Redesigning a nanobody against a cyanobacterial DUF488 protein

The target is a DUF488 domain-containing protein from Cyanobacteriota, and the binder is a nanobody of 117 residues. All structures and changes in binding described here are computed predictions, not laboratory measurements.

Target sequence: MLTSYYAVTPPETPGAICISRGMPHRTRYRRYWPLAPGKWFKSVSRATYLSRYRTILDALDPERVWAELYELAAGAEPILLCFESPQGFCHRRLAARWLASNLGVTVPEGRLENGRRITVAPW

Starting nanobody: QVQLVESGGGLVQAGDSLRLSCAASGRTDNILFLGWFRQAPGKERERVASIFVRGGRTDYADSVKGRFTISRDNAKRTLYLQMNTLKPEDTAVYYCAAVDRGSHWYWGQGTQVTVSS

Modelled complex:
Amino acid sequence: MLTSYYAVTPPETPGAICISRGMPHRTRYRRYWPLAPGKWFKSVSRATYLSRYRTILDALDPERVWAELYELAAGAEPILLCFESPQGFCHRRLAARWLASNLGVTVPEGRLENGRRITVAPW
Amino acid sequence: QVQLVESGGGLVQAGDSLRLSCAASGRTDNILFLGWFRQAPGKERERVASIFVRGGRTDYADSVKGRFTISRDNAKRTLYLQMNTLKPEDTAVYYCAAVDRGSHWYWGQGTQVTVSS
Repeated sequence: MLTSYYAVTPPETPGAICISRGMPHRTRYRRYWPLAPGKWFKSVSRATYLSRYRTILDALDPERVWAELYELAAGAEPILLCFESPQGFCHRRLAARWLASNLGVTVPEGRLENGRRITVAPW
Repeated sequence: QVQLVESGGGLVQAGDSLRLSCAASGRTDNILFLGWFRQAPGKERERVASIFVRGGRTDYADSVKGRFTISRDNAKRTLYLQMNTLKPEDTAVYYCAAVDRGSHWYWGQGTQVTVSS
């Protein structure tokens, strides 16, 4: 399981999963709504965003989220996607850290190249 | 590296029972998550049942709840799927899957299950 962003992840990438509220124009990624931020995501401060997203994660079951993401990936490696580059603020880093702390796994930032994992950040 | 080998598939009639087995070998001490997936012709691979190694928590697809049971035998390094009250829509290739703590995904070769009406 990886985190990544749309600019480096074509829609046909196996295991590509949208966890943002929107996706790039004229694209069709598989979507996992439980990890998306609420409708408030454009209209709040970063401090309020972090607080509200933590509330979303606190209401989720990490083992169920894990199982559902692997189901949605349909035999490919799950790649959790948002818009922001790795240097930008994005909830995908919070989701990755939440899975890692609760399950004892690694969910790095990266991409697949020729079926090989390329790690950019360990989060 | 983990090797997974499925067995126990076959041709059965609707209402029959069947038990699938998955033998695991290699570096199995790092496995976090085990599951059964299935793929019918022209369809995507779907999760059927899963189990977390720690705590033994199970989860099932709605279409198989109450009919299928996932279990494991740690001593034999074997994952099982007990399939009761089989229906024609259960016809698929069934795959054993594992995920390690590095979040790497491993697959068996699959076993065919065919349920005739």

Residues are numbered sequentially along each chain, not by an antibody convention. The site on the target includes a helical stretch bearing E63, W66, A67, Y70 and E71, together with loop residues such as M1, D61, G75, V105 and T106, and the strand residue R117. It thus offers a mixture of nonpolar surface, charged side chains and accessible backbone.

The starting nanobody meets this site with all three binding loops. CDR1 lies against target W66, A67 and V105, CDR2 faces target D61, E63 and W66, and CDR3 reaches target M1, Y70, T106 and R117. In the framework, binder E44 and R47 form salt bridges with target R30 and E71, respectively. Each round makes one or more swaps in the best design so far and is compared with that design.

Round 1. The H104I variant's predicted affinity sinks far below that of the starting design. Binder H104, in CDR3, only grazes target R117, yet with isoleucine there the nanobody cannot be placed reliably on the target. So slight a contact does not explain so large a loss. The starting design is retained.

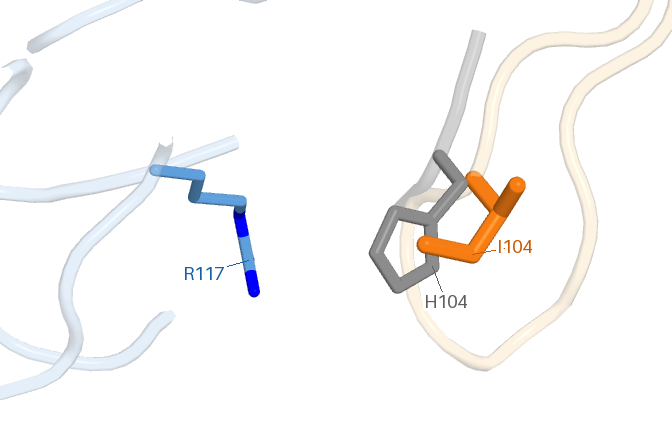
The H104I swap beside target R117, with the old side chain in gray, the new one in orange and the target in blue. The close-ups each come from a single predicted structure, whose polar contacts are dashed; the text follows the consensus of the predictions, so the two can differ.

Round 2. The variant with F33Y and G102L shows greatly reduced predicted binding. Binder F33, in CDR1, rests on target W66 and A67, while the backbone of G102, in CDR3, hydrogen-bonds to target R117. No dependable complex emerges after the swaps. The added hydroxyl may suit the nonpolar patch poorly, or leucine may distort a turn that needs glycine, but the effects cannot be separated. Neither swap is kept.

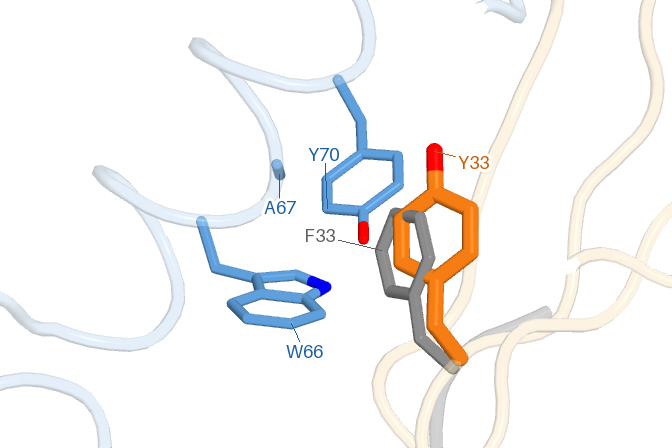
The F33Y swap with target W66, A67 and Y70.

Round 3. F33V is predicted to weaken binding severely. The phenyl ring that lies on target W66 and A67 gives way to a short, branched side chain, and the binding arrangement becomes uncertain. Because valine is also nonpolar, this single swap suggests that position 33 needs the reach or flat surface of a ring as well as hydrophobicity. F33 stays.

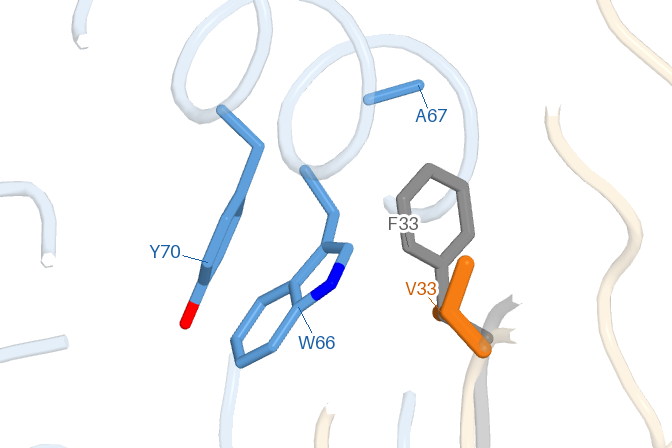
The F33V swap with target W66, A67 and Y70.

Round 4. Relative to the starting design, L32I with G55S is predicted to favor complex formation. In CDR1, L32 touches target V105, whereas I32 touches W66 as well. In CDR2, G55 has no persistent partner, whereas S55 hydrogen-bonds to target E63. Isoleucine's different branching may fit the nonpolar surface better, and a serine hydroxyl is a natural partner for a carboxylate, so either or both could account for the gain. Both swaps are carried forward in the new best design so far.

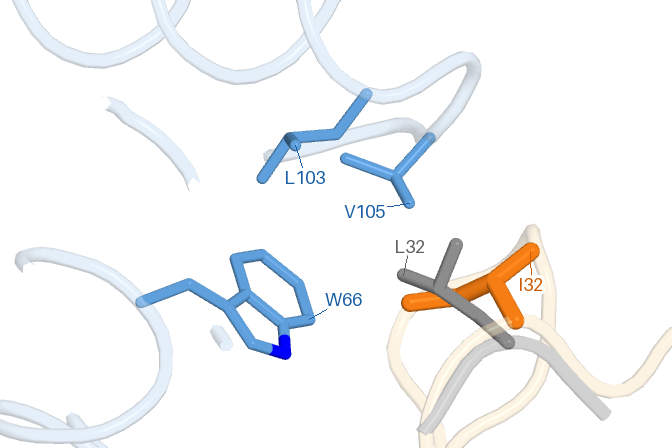
The L32I swap with target W66, L103 and V105.

Round 5. With S50G, S55G and G102A, the nanobody's modelled hold on the target is far looser than that of the best design so far. Beforehand, S50 in CDR2 brushes target A67, S55 bonds to target E63, and the G102 backbone bonds to target R117. Afterward, no trustworthy placement is found. Removing the S55 hydroxyl, loosening CDR2 with glycines and restricting the CDR3 backbone are all plausible causes. The swaps are discarded.

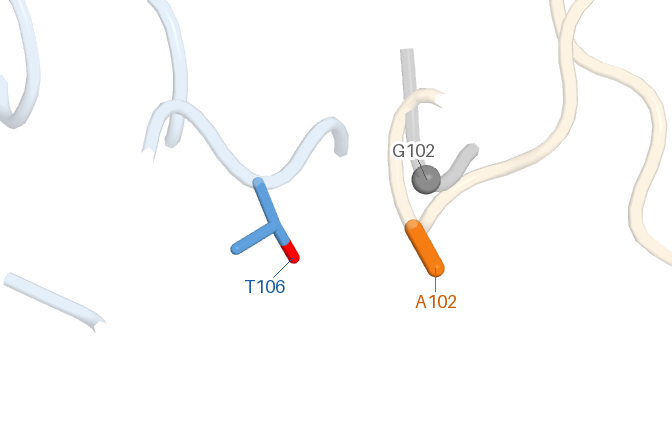
The G102A swap beside target T106.

Round 6. The D29S form of the binder is expected to grip the target about as tightly as the best design so far. Neither aspartate nor serine at this CDR1 position makes a lasting contact with the target, which probably explains why removing the charge matters little. D29 is retained.

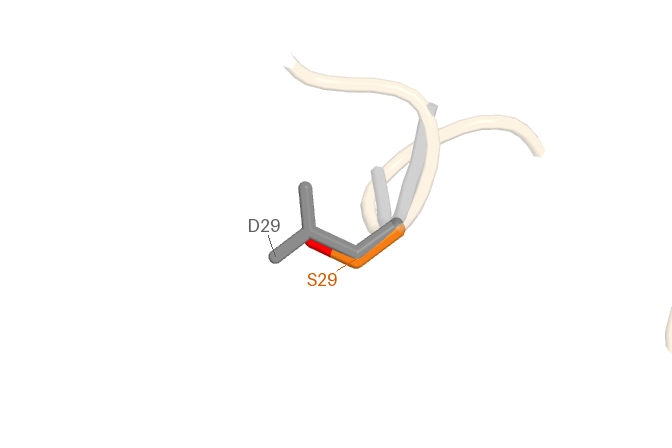
The D29S swap, with no target residue near enough to be drawn.

Round 7. The S103T variant's predicted affinity stays roughly level with that of the best design so far. Binder S103 is a closely engaged CDR3 residue, hydrogen-bonding to target M1, T106 and R117 and nestling against M1 and W66. Threonine preserves these interactions and adds contact with target V105, but a backbone hydrogen bond to target Y70 disappears. Elsewhere, binder R57 comes against target R64. The site appears to accept an extra methyl group without a net benefit, and the swap is not adopted in this round.

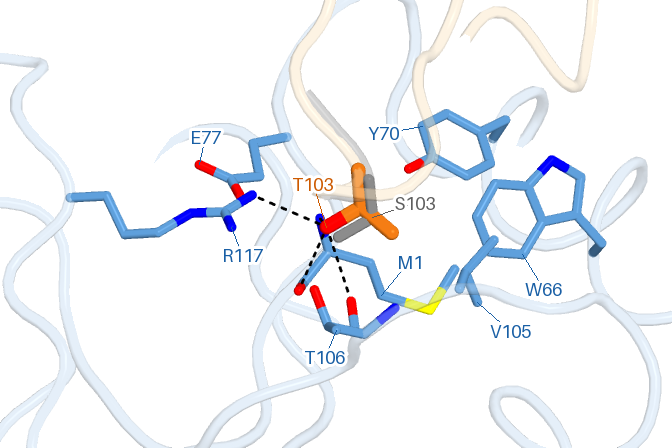
The S103T swap among target M1, W66, Y70, E77, V105, T106 and R117.

Round 8. The variant with F33E and G102N shows much poorer computed binding. The ring on target W66 and A67 and the glycine bonded to target R117 are both replaced, and the resulting complex is too uncertain to read contacts from. A carboxylate is probably costly to bury on that nonpolar patch, although the loss of glycine could also be responsible. Both swaps are dropped.

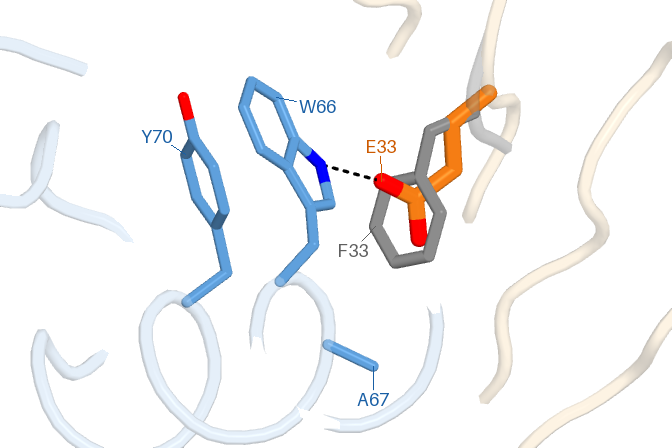
The F33E swap with target W66, A67 and Y70.

Round 9. Together, S103T, H104I and W105L are predicted to improve binding greatly. In CDR3, T103 keeps hydrogen bonds to target M1, T106 and R117 and adds contact with target V105, though its backbone no longer bonds to target Y70 or R117. I104 lies against target R117, as H104 does by this stage. L105 keeps the tryptophan's contact with target Y70 and also reaches A76, while binder F33 gains contact with target Y70. The smaller leucine may let the loop settle more closely, but it is not tested alone. Since H104I is harmful in round 1 and S103T is neutral in round 7, the value of a swap evidently can depend on the residues around it. All three enter the best design so far.

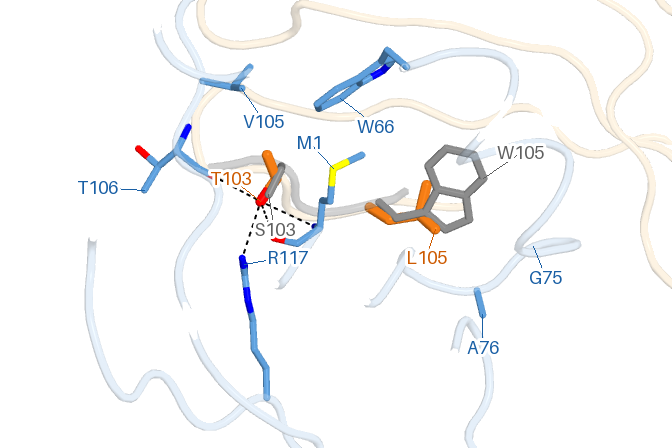
The S103T and W105L swaps among target M1, W66, G75, A76, V105, T106 and R117.

Round 10. Relative to the best design so far, T103E is predicted to strongly disfavor complex formation. Binder T103 fits among target M1, W66 and V105 and bonds to the target backbone, whereas the glutamate variant has no well-defined position on the target. Although target R117 is nearby, glutamate is probably too long for this space, and it cannot donate a hydrogen bond as a hydroxyl can. T103 stays.

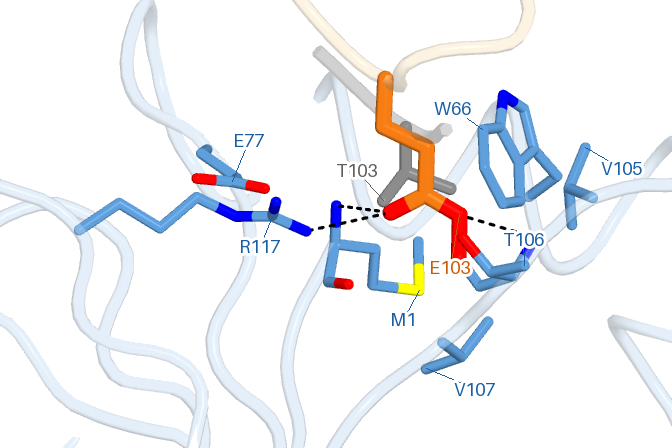
The T103E swap among target M1, W66, E77, V105, T106, V107 and R117.

Round 11. With T103Y and L105M, the computed hold on the target is much looser. Before the swaps, T103 bonds to the backbone of target M1 and T106, and L105 rests on target Y70 and A76. The new contacts cannot be assigned with confidence. Tyrosine carries its hydroxyl at the end of a bulky ring, probably too far out to make the same bonds, though methionine may share the blame. Neither is kept.

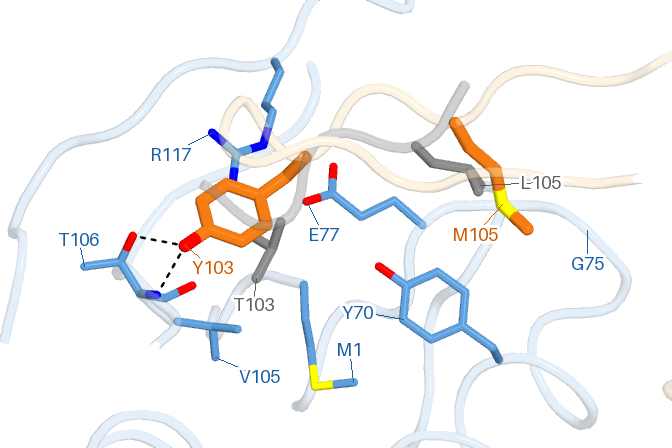
The T103Y and L105M swaps among target M1, Y70, G75, E77, V105, T106 and R117.

Round 12. The form carrying F52R, T103M and I104D is expected to grip the target far less tightly. These swaps remove the CDR2 ring that lies on target E63, W66 and L103, the hydroxyl beside the target backbone, and the nonpolar side chain against target R117. Arginine near target E63 and aspartate near target R117 are complementary in charge, yet no convincing complex results. The loss cannot be traced to a single swap, and all are rejected.

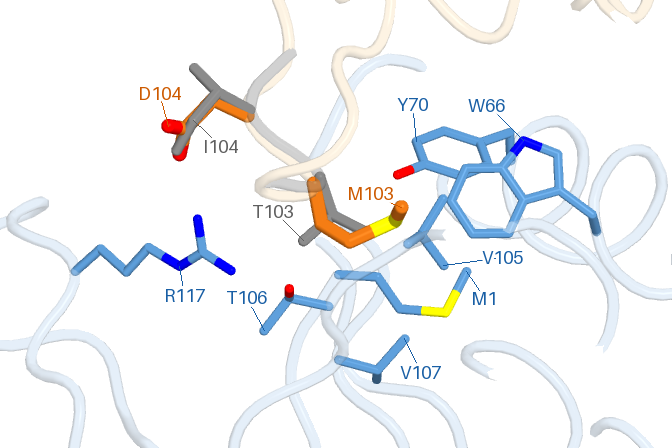
The T103M and I104D swaps, with the variant laid onto the earlier design's pose, among target M1, W66, Y70, V105, T106, V107 and R117.

Round 13. With I32M, F52R and I104L, predicted affinity falls far below that of the best design so far. Binder R52 forms a salt bridge with target E63 and hydrogen bonds to the backbone of target N102 and L103. Binder M32 touches target G104 and V105, and L104 still lies against target R117. However, positions 32 and 52 both lose target W66, F33 loses target A67 and Y70, and S55 loses its bond to target E63. The new polar contacts apparently fail to repay what is lost along the helix. The swaps are not kept.

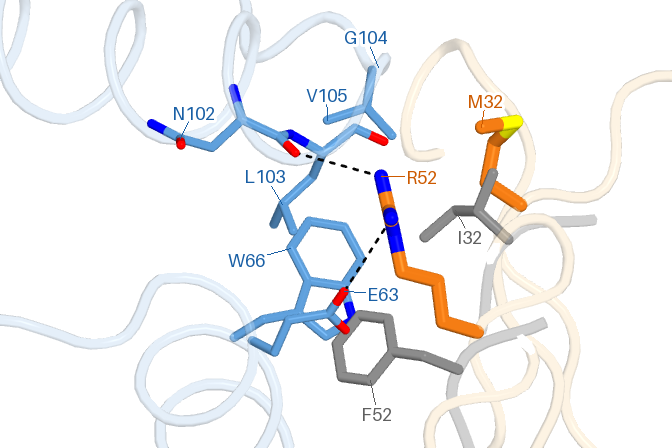
The F52R and I32M swaps among target E63, W66, N102, L103, G104 and V105.

Round 14. The variant with S50P, F52M and R57S shows sharply reduced binding in the prediction. Beforehand, S50 skims target A67, F52 covers target E63, W66 and L103, and R57 touches target E63 and forms a salt bridge with D61. None of the replacements holds a steady contact, and F33 also loses target A67 and Y70. This suggests that CDR2 helps seat CDR1 as well as binding in its own right, though the share of each swap is unknown. All are discarded.

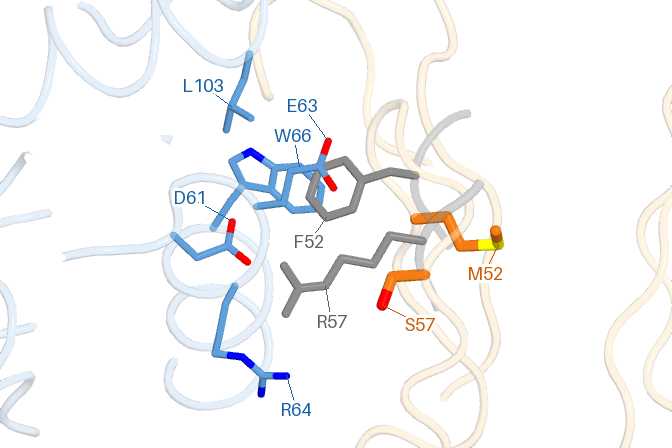
The F52M and R57S swaps among target D61, E63, R64, W66 and L103.

Round 15. I32T weakens predicted binding. Threonine keeps isoleucine's contact with target V105 but loses W66, and neighboring F33 loses target Y70. Binder R57 gains a salt bridge with target E63, which apparently does not compensate. Threonine branches as isoleucine does, but is probably too short and polar to fill the same space. I32 stays.

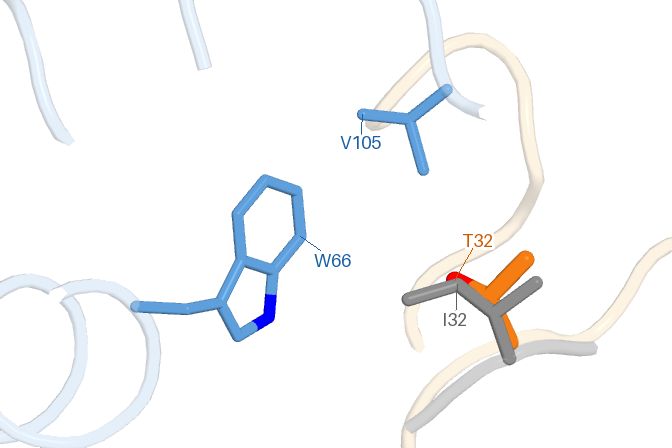
The I32T swap with target W66 and V105.

Round 16. Relative to the best design so far, F33W is predicted to favor complex formation. Tryptophan touches the same target residues as phenylalanine, namely W66, A67 and Y70, and binder R57 gains a salt bridge with target E63. That bridge also appears in the poorer variant of round 15, so it is unlikely to be the whole explanation. The broader ring probably covers the helix more fully, in keeping with the loss seen with valine. F33W is carried forward.

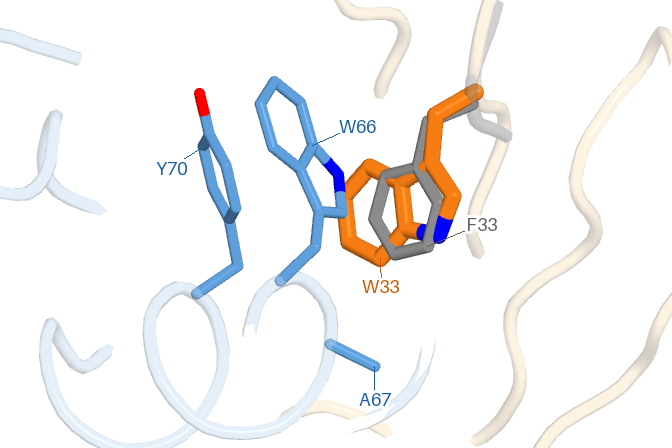
The F33W swap with target W66, A67 and Y70.

Round 17. Judged against the best design so far, which now carries W33, the T103E variant's modelled hold is far looser. Threonine's hydrogen bonds and close packing give way to glancing contacts with target E77, T106 and R117. The disruption spreads, as binder I104 loses target R117, L105 loses target A76, and framework R45 loses target G75. As in round 10, glutamate seems not to fit, and here it appears to dislodge its neighbors. T103 is retained.

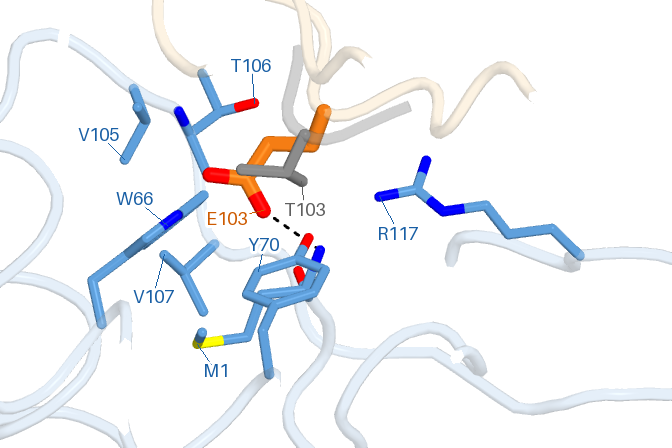
The T103E swap among target M1, W66, Y70, V105, T106, V107 and R117.

Round 18. The I32D form of the binder is predicted to grip the target much less tightly. Aspartate still touches target V105 but loses W66. In CDR3, G102 loses its hydrogen bond to target R117 and T103 its bonds to target M1, while framework F37 and R47 gain contacts with target Y70 and A67, respectively. A charge on this nonpolar patch may shift the whole nanobody, which would explain a larger penalty than that of threonine. The swap is rejected.

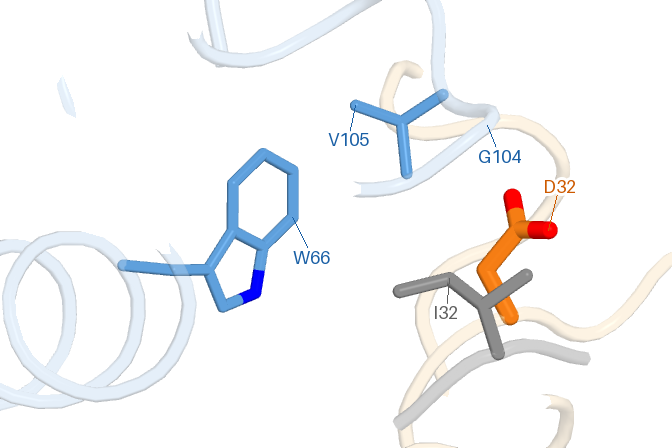
The I32D swap with target W66, G104 and V105.

Round 19. With S50D and V99P, computed affinity sinks far below that of the best design so far. Locally little changes: D50 grazes target A67 as serine does, and P99, in CDR3, keeps valine's contacts with target W66 and Y70. Farther away, binder R101 gains a backbone hydrogen bond to target T106, but binder R45, F52 and R57 lose their packing against target G75, L103 and E63, respectively. The new charge or proline's rigid backbone may alter how the loops sit, though the contacts do not settle which. Neither swap is kept.

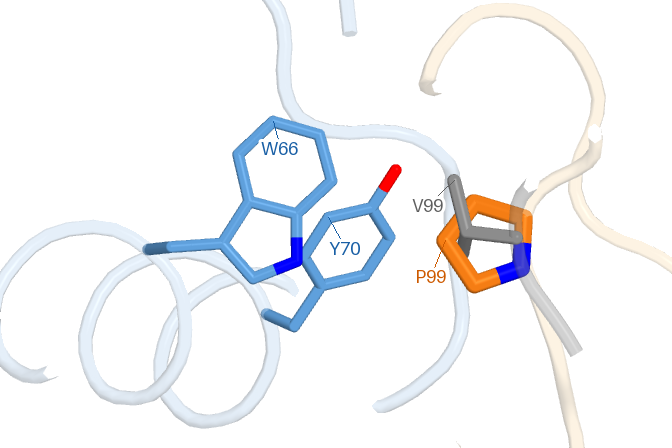
The V99P swap with target W66 and Y70.

The best design overall is the one from round 16, which carries L32I, F33W, G55S, S103T, H104I and W105L. It is predicted to bind far better than the starting nanobody, and its interface is modelled with confidence.

Final nanobody: QVQLVESGGGLVQAGDSLRLSCAASGRTDNIIWLGWFRQAPGKERERVASIFVRSGRTDYADSVKGRFTISRDNAKRTLYLQMNTLKPEDTAVYYCAAVDRGTILYWGQGTQVTVSS

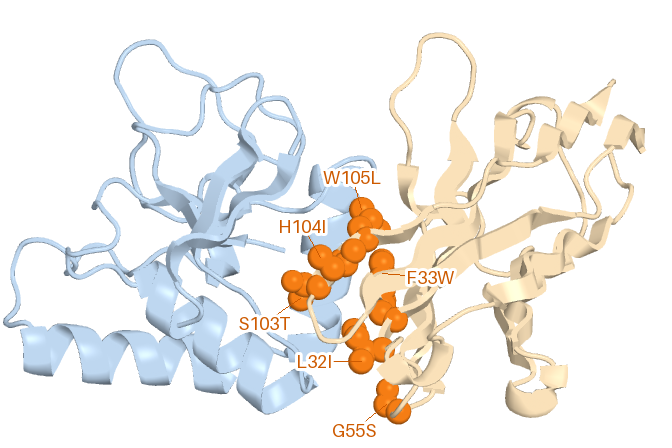
The whole final complex, with the target in pale blue, the binder in pale orange and the side chains that differ from the start as orange spheres.

For this target, the predictions favor a binder that covers the nonpolar surface around target W66. Binder position 33 does best with a large aromatic side chain, tryptophan above phenylalanine, and position 32 with an isoleucine spanning target W66 and V105. Binder F52 and V99 complete the cover, although they are changed only alongside other residues. At the acidic edge, binder S55 and R57 supply a hydrogen-bond donor and a positive charge for target E63 and D61, while the framework salt bridges from E44 and R47 persist but go untested.

In CDR3, the predictions favor a small hydroxyl-bearing residue, serine or threonine, at position 103, where it bonds to the backbone of target M1 and T106. The best combination found is T103 with nonpolar I104 and L105, which should be treated as a set. Glycine is the safest choice at 102, since every variant that replaces it fares far worse, though always with other swaps present. The predictions argue against small or charged residues at 33, polar or charged ones at 32, and long or bulky ones at 103. They also argue against accepting a new salt bridge at the price of packing against target W66.